# Nanobody substitutions against an archaeal proteasome assembly chaperone

A glutamate stands amid the largely hydrophobic side chains of a helical surface on our target, a proteasome assembly chaperone family protein from a Candidatus Bathyarchaeota archaeon. Everything said here about structure and binding comes from computation rather than measurement.

Target: MSVKEVFIKKFDKTIYLTLFEIENAVFAFFHEGKVKLGTLALSIPKTIEPNISSVLIGDKFIVTARILAEKLALKFNKIAFASIALDDDEATLLKVSIELLNKI

Starting nanobody: QVQLVESGGGLVQAGGSLRLACIASGRTSSLLLTAWFRQAPGKEREFVAAIILVLDRTYYGESVKGRFTISRDNAKNTVYLQMNRLKPEDTAVYFCAAGKSLSYRYSSPSSYSFWGQGTQVTVSS

Backbone model:
Amino acid sequence: MSVKEVFIKKFDKTIYLTLFEIENAVFAFFHEGKVKLGTLALSIPKTIEPNISSVLIGDKFIVTARILAEKLALKFNKIAFASIALDDDEATLLKVSIELLNKI
Amino acid sequence: QVQLVESGGGLVQAGGSLRLACIASGRTSSLLLTAWFRQAPGKEREFVAAIILVLDRTYYGESVKGRFTISRDNAKNTVYLQMNRLKPEDTAVYFCAAGKSLSYRYSSPSSYSFWGQGTQVTVSS
Repeated sequence: MSVKEVFIKKFDKTIYLTLFEIENAVFAFFHEGKVKLGTLALSIPKTIEPNISSVLIGDKFIVTARILAEKLALKFNKIAFASIALDDDEATLLKVSIELLNKI
Repeated sequence: QVQLVESGGGLVQAGGSLRLACIASGRTSSLLLTAWFRQAPGKEREFVAAIILVLDRTYYGESVKGRFTISRDNAKNTVYLQMNRLKPEDTAVYFCAAGKSLSYRYSSPSSYSFWGQGTQVTVSS
């Protein structure tokens, strides 16, 4: 098991990505402050076909959560879970989240 | 406020090409999704193509897939629609639309908050 934490400072707040990688899965938490669970999506490591990802918990930013889970799954070639516990406009949080993914 | 201005419409022969541009101005940093719709006289507005601006993830209507390409130039706040192998049935007013939220209903006009005035594309046989 490995744990990584990266962050980006944007104006007056710091946005974190905390990543847990296990043998057959990754779990990514996008958060401000302490790690907490937000909208949760999962994905398998495939690029073709519908239903490669699904939202498990939450109803905010569901498309973004699925996209981030999909990108994580492909990046690690593992089942991936993405949790979004951010409160910002969707454009900003997606841009920051992609930037954070590039740091791992 | 966001304003969208289309350009590049005109008259073209069947089999030809046109490139439409949608230039965004105002508070564009909040935009996530830009799309092209078209409307022929007496018909409902039809989805043509969409792009997620941060990711370059693209979507196409079935009638244009393989012939049209949507792309972006972030430095110019511009989204393009390259239209190749044009057919008379592509004749329509083409509208640019933009949204601040992502939706799997990207083919629905209701997913978009900002609209341009439209540009006429006429494809002669």

Numbering is sequential along each chain. The glutamate is the target's Glu90, and the site spans its residues 62–71 and 89–98. Every substitution is in the binder, and the contacts named for it are target residues. Each trial builds on the baseline, the best design so far.

## Trial 1: L31M and L32Y

In CDR1, Leu31 grazes the target's Ala91, while Leu32 rests against Glu90 and Ala91. The pair is predicted to reduce affinity sharply and is dropped. No reliable pose emerges, perhaps because tyrosine is too bulky here.

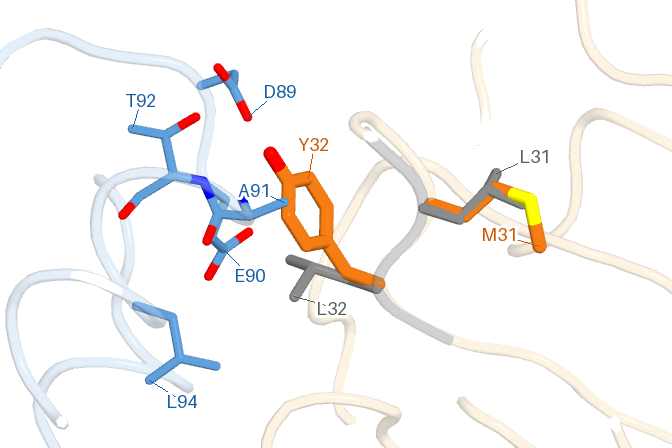
L31M and L32Y, laid onto the earlier pose near Glu90 and Ala91, with old side chains gray, new ones orange and target residues blue. In every panel, a dashed line is a polar contact in that particular model; some don't hold up in repeat predictions, and the text doesn't count them.

## Trial 2: V54F and R57K

In CDR2, Val54 lies against the target's Leu94 and Lys95, and Arg57 forms a salt bridge with Glu70. Given these substitutions, the model expects essentially unaltered binding, so the baseline stands. Phe54 keeps only Lys95, and Lys57 just brushes Glu70. A close salt bridge seems dispensable here, at least with the positive charge retained.

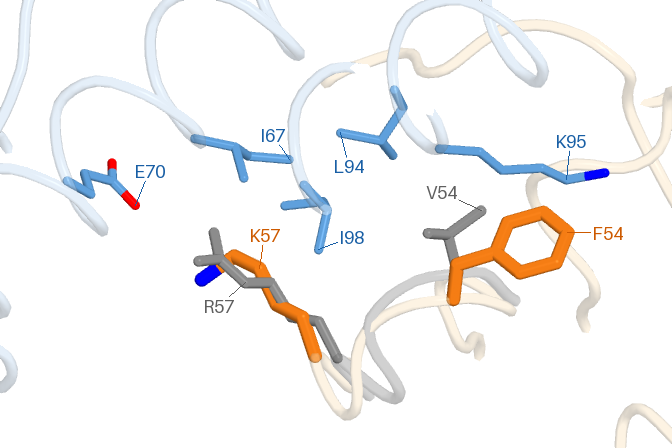
V54F and R57K beside the target's Glu70, Leu94 and Lys95.

## Trial 3: L55V

Leu55 of CDR2 meets the target's Ile67 and Leu94. With valine, predicted association is favored, and this becomes the baseline. Val55 keeps both contacts and adds Ile98, suggesting that a shorter, branched side chain settles better between the helices.

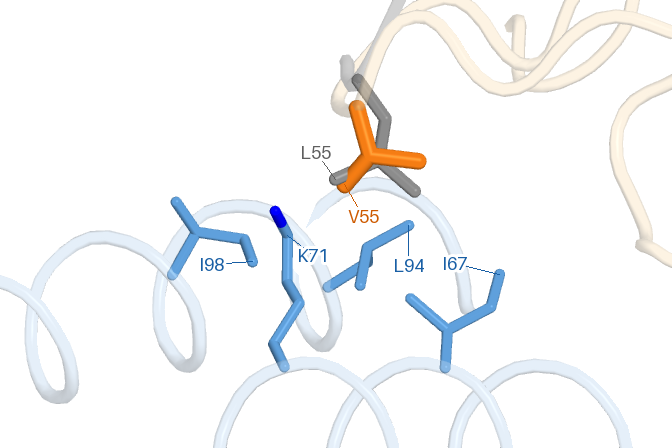
L55V among the target's Ile67, Leu94 and Ile98.

## Trial 4: S30N and Y104P

Ser30 of CDR1 skims the target's Ala91; Tyr104 of CDR3 covers Ile62, Val63 and Arg66, hydrogen-bonding to the arginine. The variant performs better in the prediction, and both substitutions carry forward. Asn30 lightly touches Asp89, Ala91 and Thr92, while Pro104 retains Ile62 and Val63 without Arg66. Proline may stiffen the loop, but either change could be responsible.

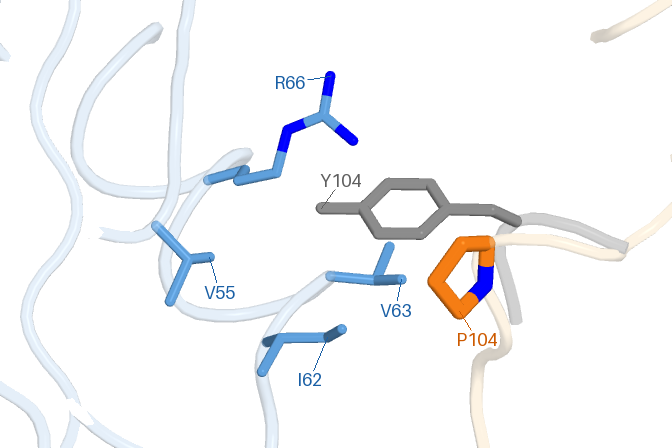
Y104P beside the target's Ile62, Val63 and Arg66.

## Trial 5: V55L and S101G

Val55 now contacts the target's Lys71 and Ile98, and Ser101 of CDR3 grazes Glu90. The pair is predicted to reduce affinity and is discarded. Leu55 trades Lys71 for Leu94, while Gly101 still grazes Glu90. Undoing the valine is the likely cost, though glycine could also loosen the loop.

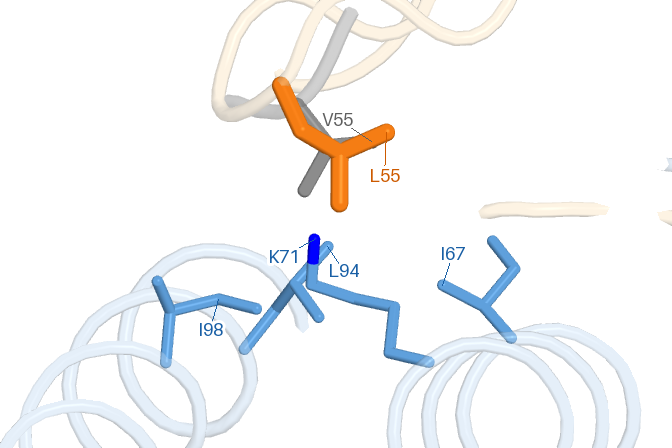
V55L near the target's Lys71, Leu94 and Ile98.

## Trial 6: S29D

Ser29 of CDR1 makes glancing contact with the target's Lys95. With aspartate, the model expects much the same binding, and serine stays. Asp29 makes a backbone hydrogen bond to Lys95, but so does serine in the starting design, so the carboxylate may add little.

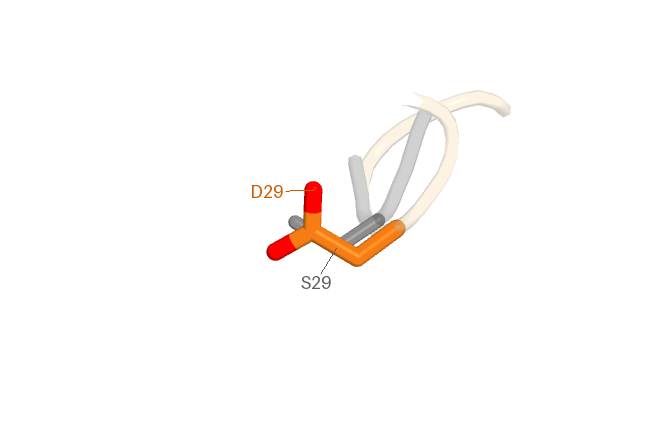
S29D, with no target residue close enough to draw.

## Trial 7: L102G

Leu102 of CDR3 presses against the target's Val63 and Glu90, with a backbone hydrogen bond to Glu90. With glycine, predicted association is strongly disfavored, and leucine stays. Gly102 merely brushes Glu90 and the hydrogen bond goes. The binder's Pro104 loses Val63, while its Ile52 picks up Ile67. Leucine probably both fills space and positions the loop.

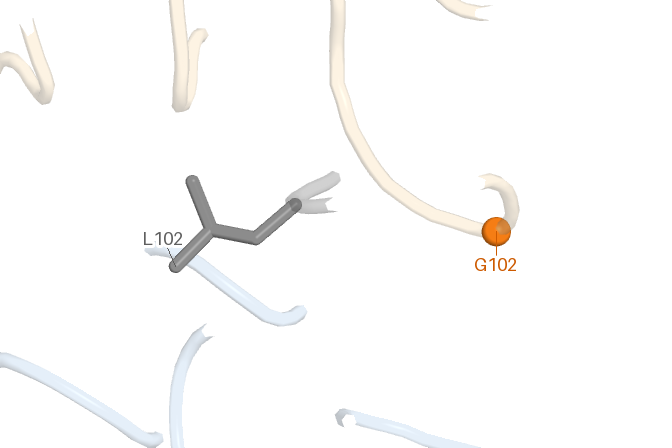
L102G, with the old binder laid onto the new pose and no target residue close enough to draw.

## Trial 8: L32F and S103T

Leu32 sits against the target's Glu90 and Ala91, and Ser103 of CDR3 skims Val63. This variant performs far worse in the model and is set aside. It cannot be placed reliably. As in trial 1, I suspect the ring at 32, although it is not tested alone.

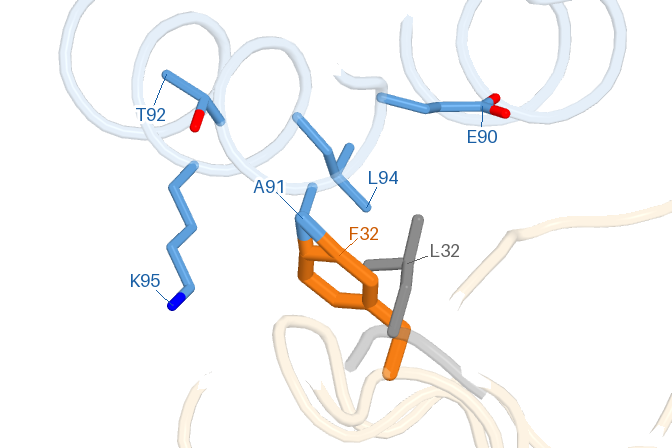
L32F near the target's Glu90, Ala91 and Leu94.

## Trial 9: L32I and G99A

Leu32 contacts the target's Glu90 and Ala91, whereas Gly99 of CDR3 has no lasting partner. The pair is predicted to enhance affinity and joins the baseline. Ile32 keeps the same neighbors, Ala99 stays clear of the target, and the binder's Asn30 now settles against Asp89. Isoleucine may fit better or alanine may steady CDR3; the trial cannot separate them.

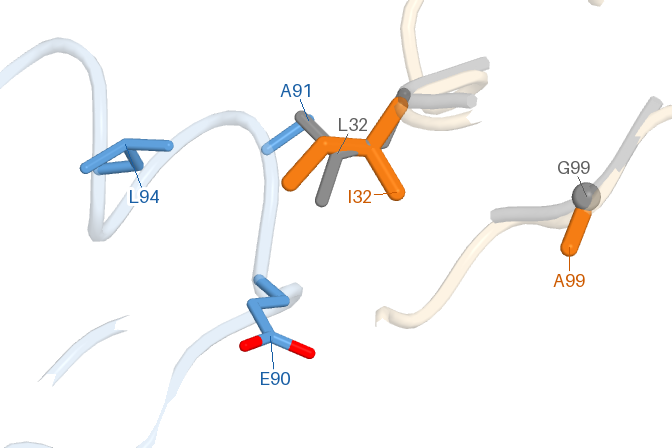
L32I and G99A, with the target's Glu90, Ala91 and Leu94.

## Trial 10: I32Y and P104L

Ile32 lies against the target's Glu90 and Ala91, and Pro104 against Ile62 and Val63. Given these substitutions, the model expects greatly diminished binding, and neither is kept. Again an aromatic at 32 coincides with an uncertain pose, though Leu104 may contribute.

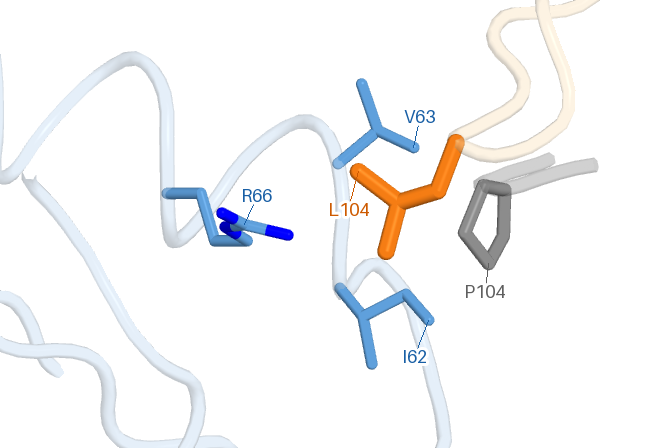
P104L near the target's Ile62, Val63 and Arg66.

## Trial 11: L102R

Leu102 bridges the target's Val63 and Glu90. With arginine, predicted association is strongly disfavored, so leucine remains. No dependable pose is found. Despite the nearby glutamate, a long charged side chain probably suits this largely hydrophobic spot poorly.

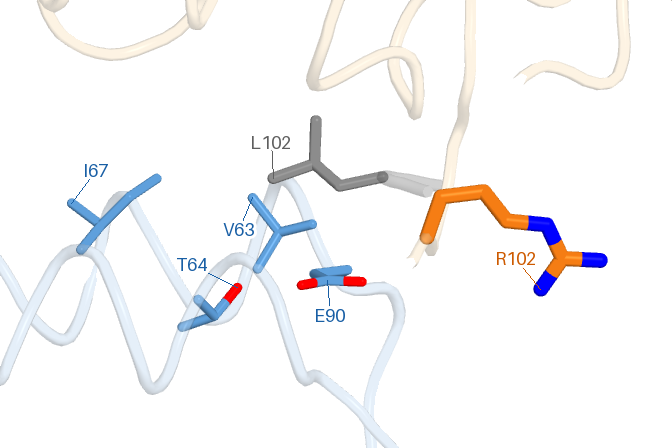
L102R among the target's Val63, Ile67 and Glu90.

## Trial 12: V54Y and P104V

Val54 touches the target's Leu94 and Lys95, and Pro104 touches Ile62 and Val63. The modelled variant performs on par with the baseline, which stands. Tyr54 adds Ala91, while Val104 only skims Ile62, Val63 and Arg66. Both positions may be tolerant, or a gain may offset a loss.

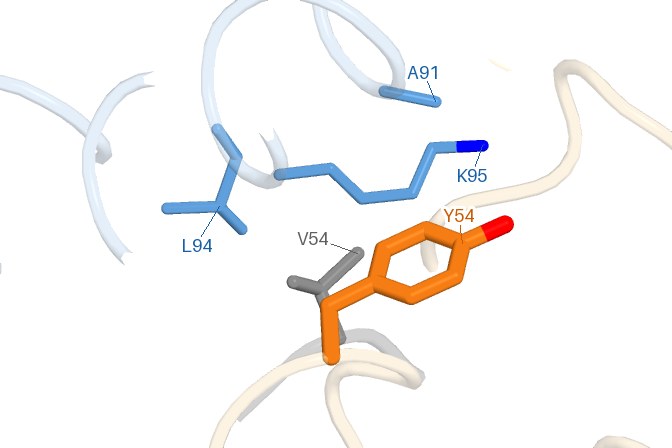
V54Y beside the target's Ala91, Leu94 and Lys95.

## Trial 13: S29Q

Ser29 brushes the target's Ala91 and Lys95. Glutamine is predicted to preserve affinity and is not adopted. It makes no persistent contact, consistent with a peripheral position.

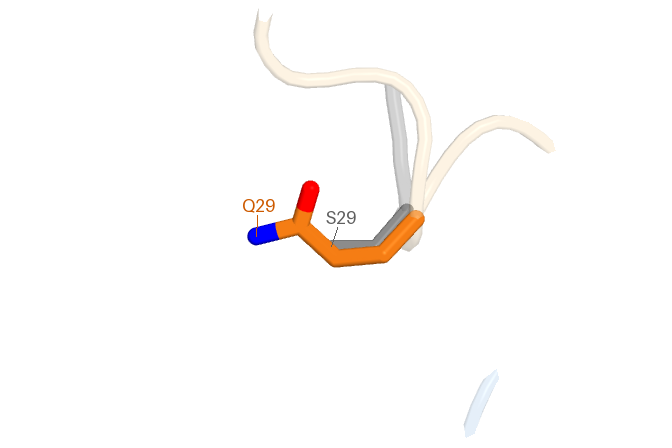
S29Q, with no target residue near enough to show.

## Trial 14: L102F

Leu102 contacts the target's Val63 and Glu90, hydrogen-bonding to the latter through the backbone. Given phenylalanine, the model expects much weaker binding, and leucine stays. Phe102 keeps these interactions and adds Ile67 and Leu94, yet the binder's Asn30 loses Asp89 and its Val55 loses Lys71. The larger ring may prop the other loops away.

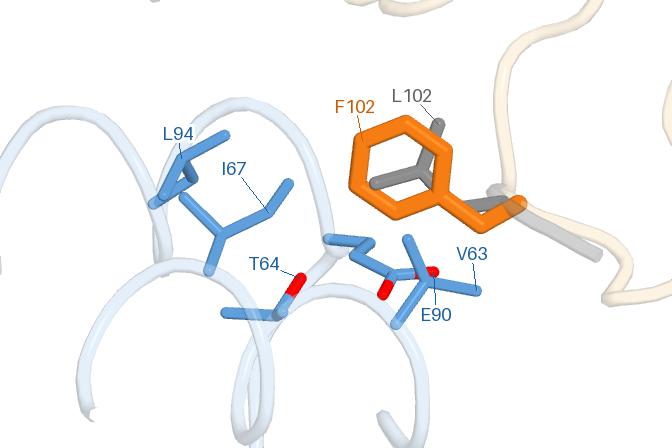
L102F among the target's Val63, Ile67, Glu90 and Leu94.

## Trial 15: R57H and S103T

Arg57 lies along the target's Ile67 and pairs with Glu70; Ser103 grazes Val63. Predicted association is disfavored, and the pair is dropped. His57 has no stable contact, while Thr103 still grazes Val63. Shorter and mostly uncharged, histidine is the likelier cause.

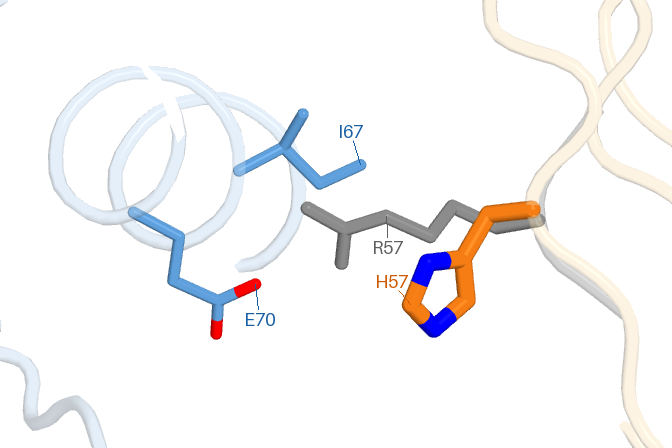
R57H near the target's Ile67 and Glu70.

## Trial 16: V55F

Val55 nestles against the target's Lys71, Leu94 and Ile98. The phenylalanine variant performs worse in the prediction, so valine remains. Phe55 exchanges Leu94 for Ile67, suggesting that the ring cannot sit where valine does.

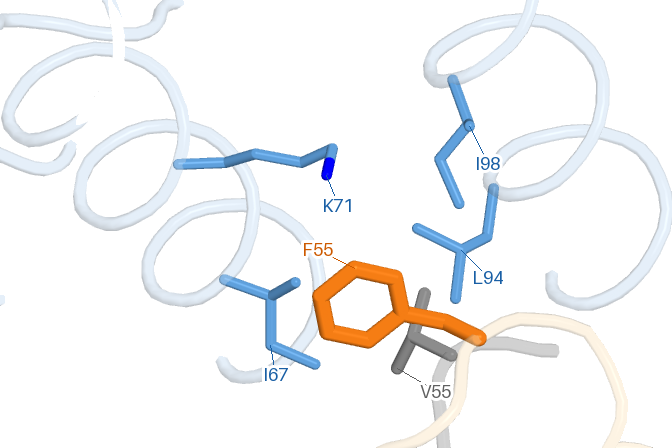
V55F among the target's Ile67, Lys71, Leu94 and Ile98.

## Trial 17: I32L and R57F

Ile32 meets the target's Glu90 and Ala91, while Arg57 engages Ile67 and Glu70. The pair is predicted to reduce affinity greatly and is discarded. Leu32 keeps its neighbors, but Phe57 holds only Ile67; the binder's Asn30 also loses Asp89, and its Val55 loses Leu94. Removing the charge opposite Glu70 probably hurts, perhaps compounded by the return to leucine.

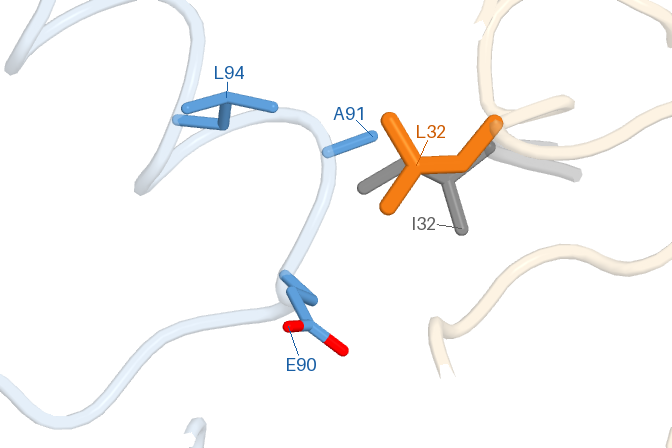
I32L beside the target's Glu90, Ala91 and Leu94.

## Trial 18: S29K and L31M

Ser29 skims the target's Ala91 and Lys95, and Leu31 skims Ala91. The model expects binding to be about unaltered, and the baseline stands. Lys29 finds no regular partner, and Met31 still grazes Ala91. Methionine's apparent harmlessness points further toward Tyr32 as the trouble in trial 1.

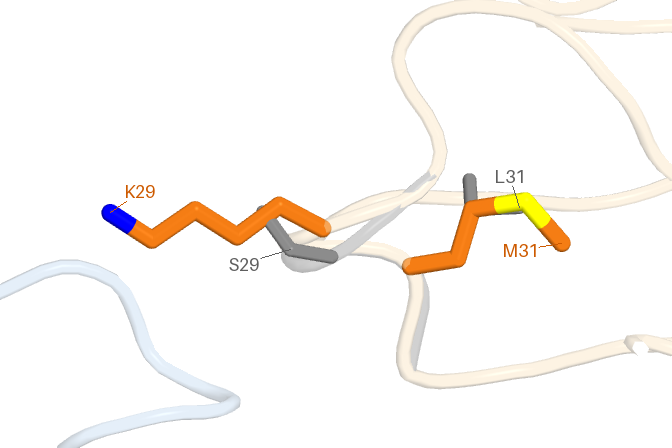
S29K and L31M, with no target residue close enough to draw.

## Trial 19: V54L and V55L

Val54 contacts the target's Leu94 and Lys95, and Val55 contacts Lys71, Leu94 and Ile98. With both leucines, predicted association is disfavored, so the valines stay. Leu54 adds Ala91, while Leu55 holds Ile67 and Ile98 but loses Lys71 and Leu94. Trial 3 makes position 55 the likelier cause.

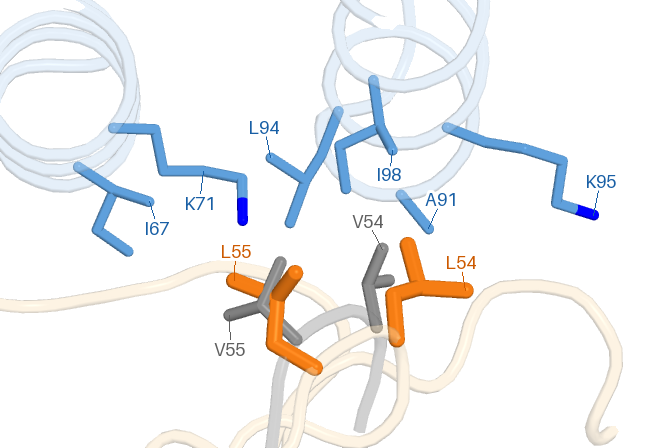
V54L and V55L with the target's Ile67, Ala91, Leu94 and Ile98.

## What the target wants

The best design, from trial 9, carries S30N, L32I, L55V, G99A and Y104P. It is predicted to bind far better than the start, with a confidently modelled interface.

Final nanobody: QVQLVESGGGLVQAGGSLRLACIASGRTSNLILTAWFRQAPGKEREFVAAIILVVDRTYYGESVKGRFTISRDNAKNTVYLQMNRLKPEDTAVYFCAAAKSLSPRYSSPSSYSFWGQGTQVTVSS

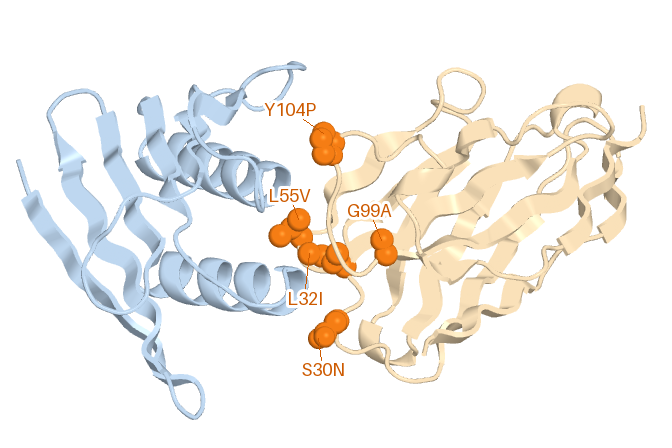
The final complex, with the target pale blue, the binder pale orange and side chains that differ from the start as orange spheres.

The predictions favor compact aliphatic side chains at the binder's core contacts: leucine at 102 against the target's Val63 and Glu90, valine at 55 against Lys71, Leu94 and Ile98, and isoleucine or leucine at 32 against Glu90 and Ala91. They also favor a long, positive side chain at 57 facing Glu70. The binder's Asn30, Ala99 and Pro104 accompany predicted gains, though none is tested alone, while positions 29, 31 and 54 appear permissive.

They argue against glycine, arginine or phenylalanine at 102, against enlarging 55 and, from paired substitutions only, against aromatics at 32 or losing the charge at 57. In these models, fit matters more than reaching additional target residues.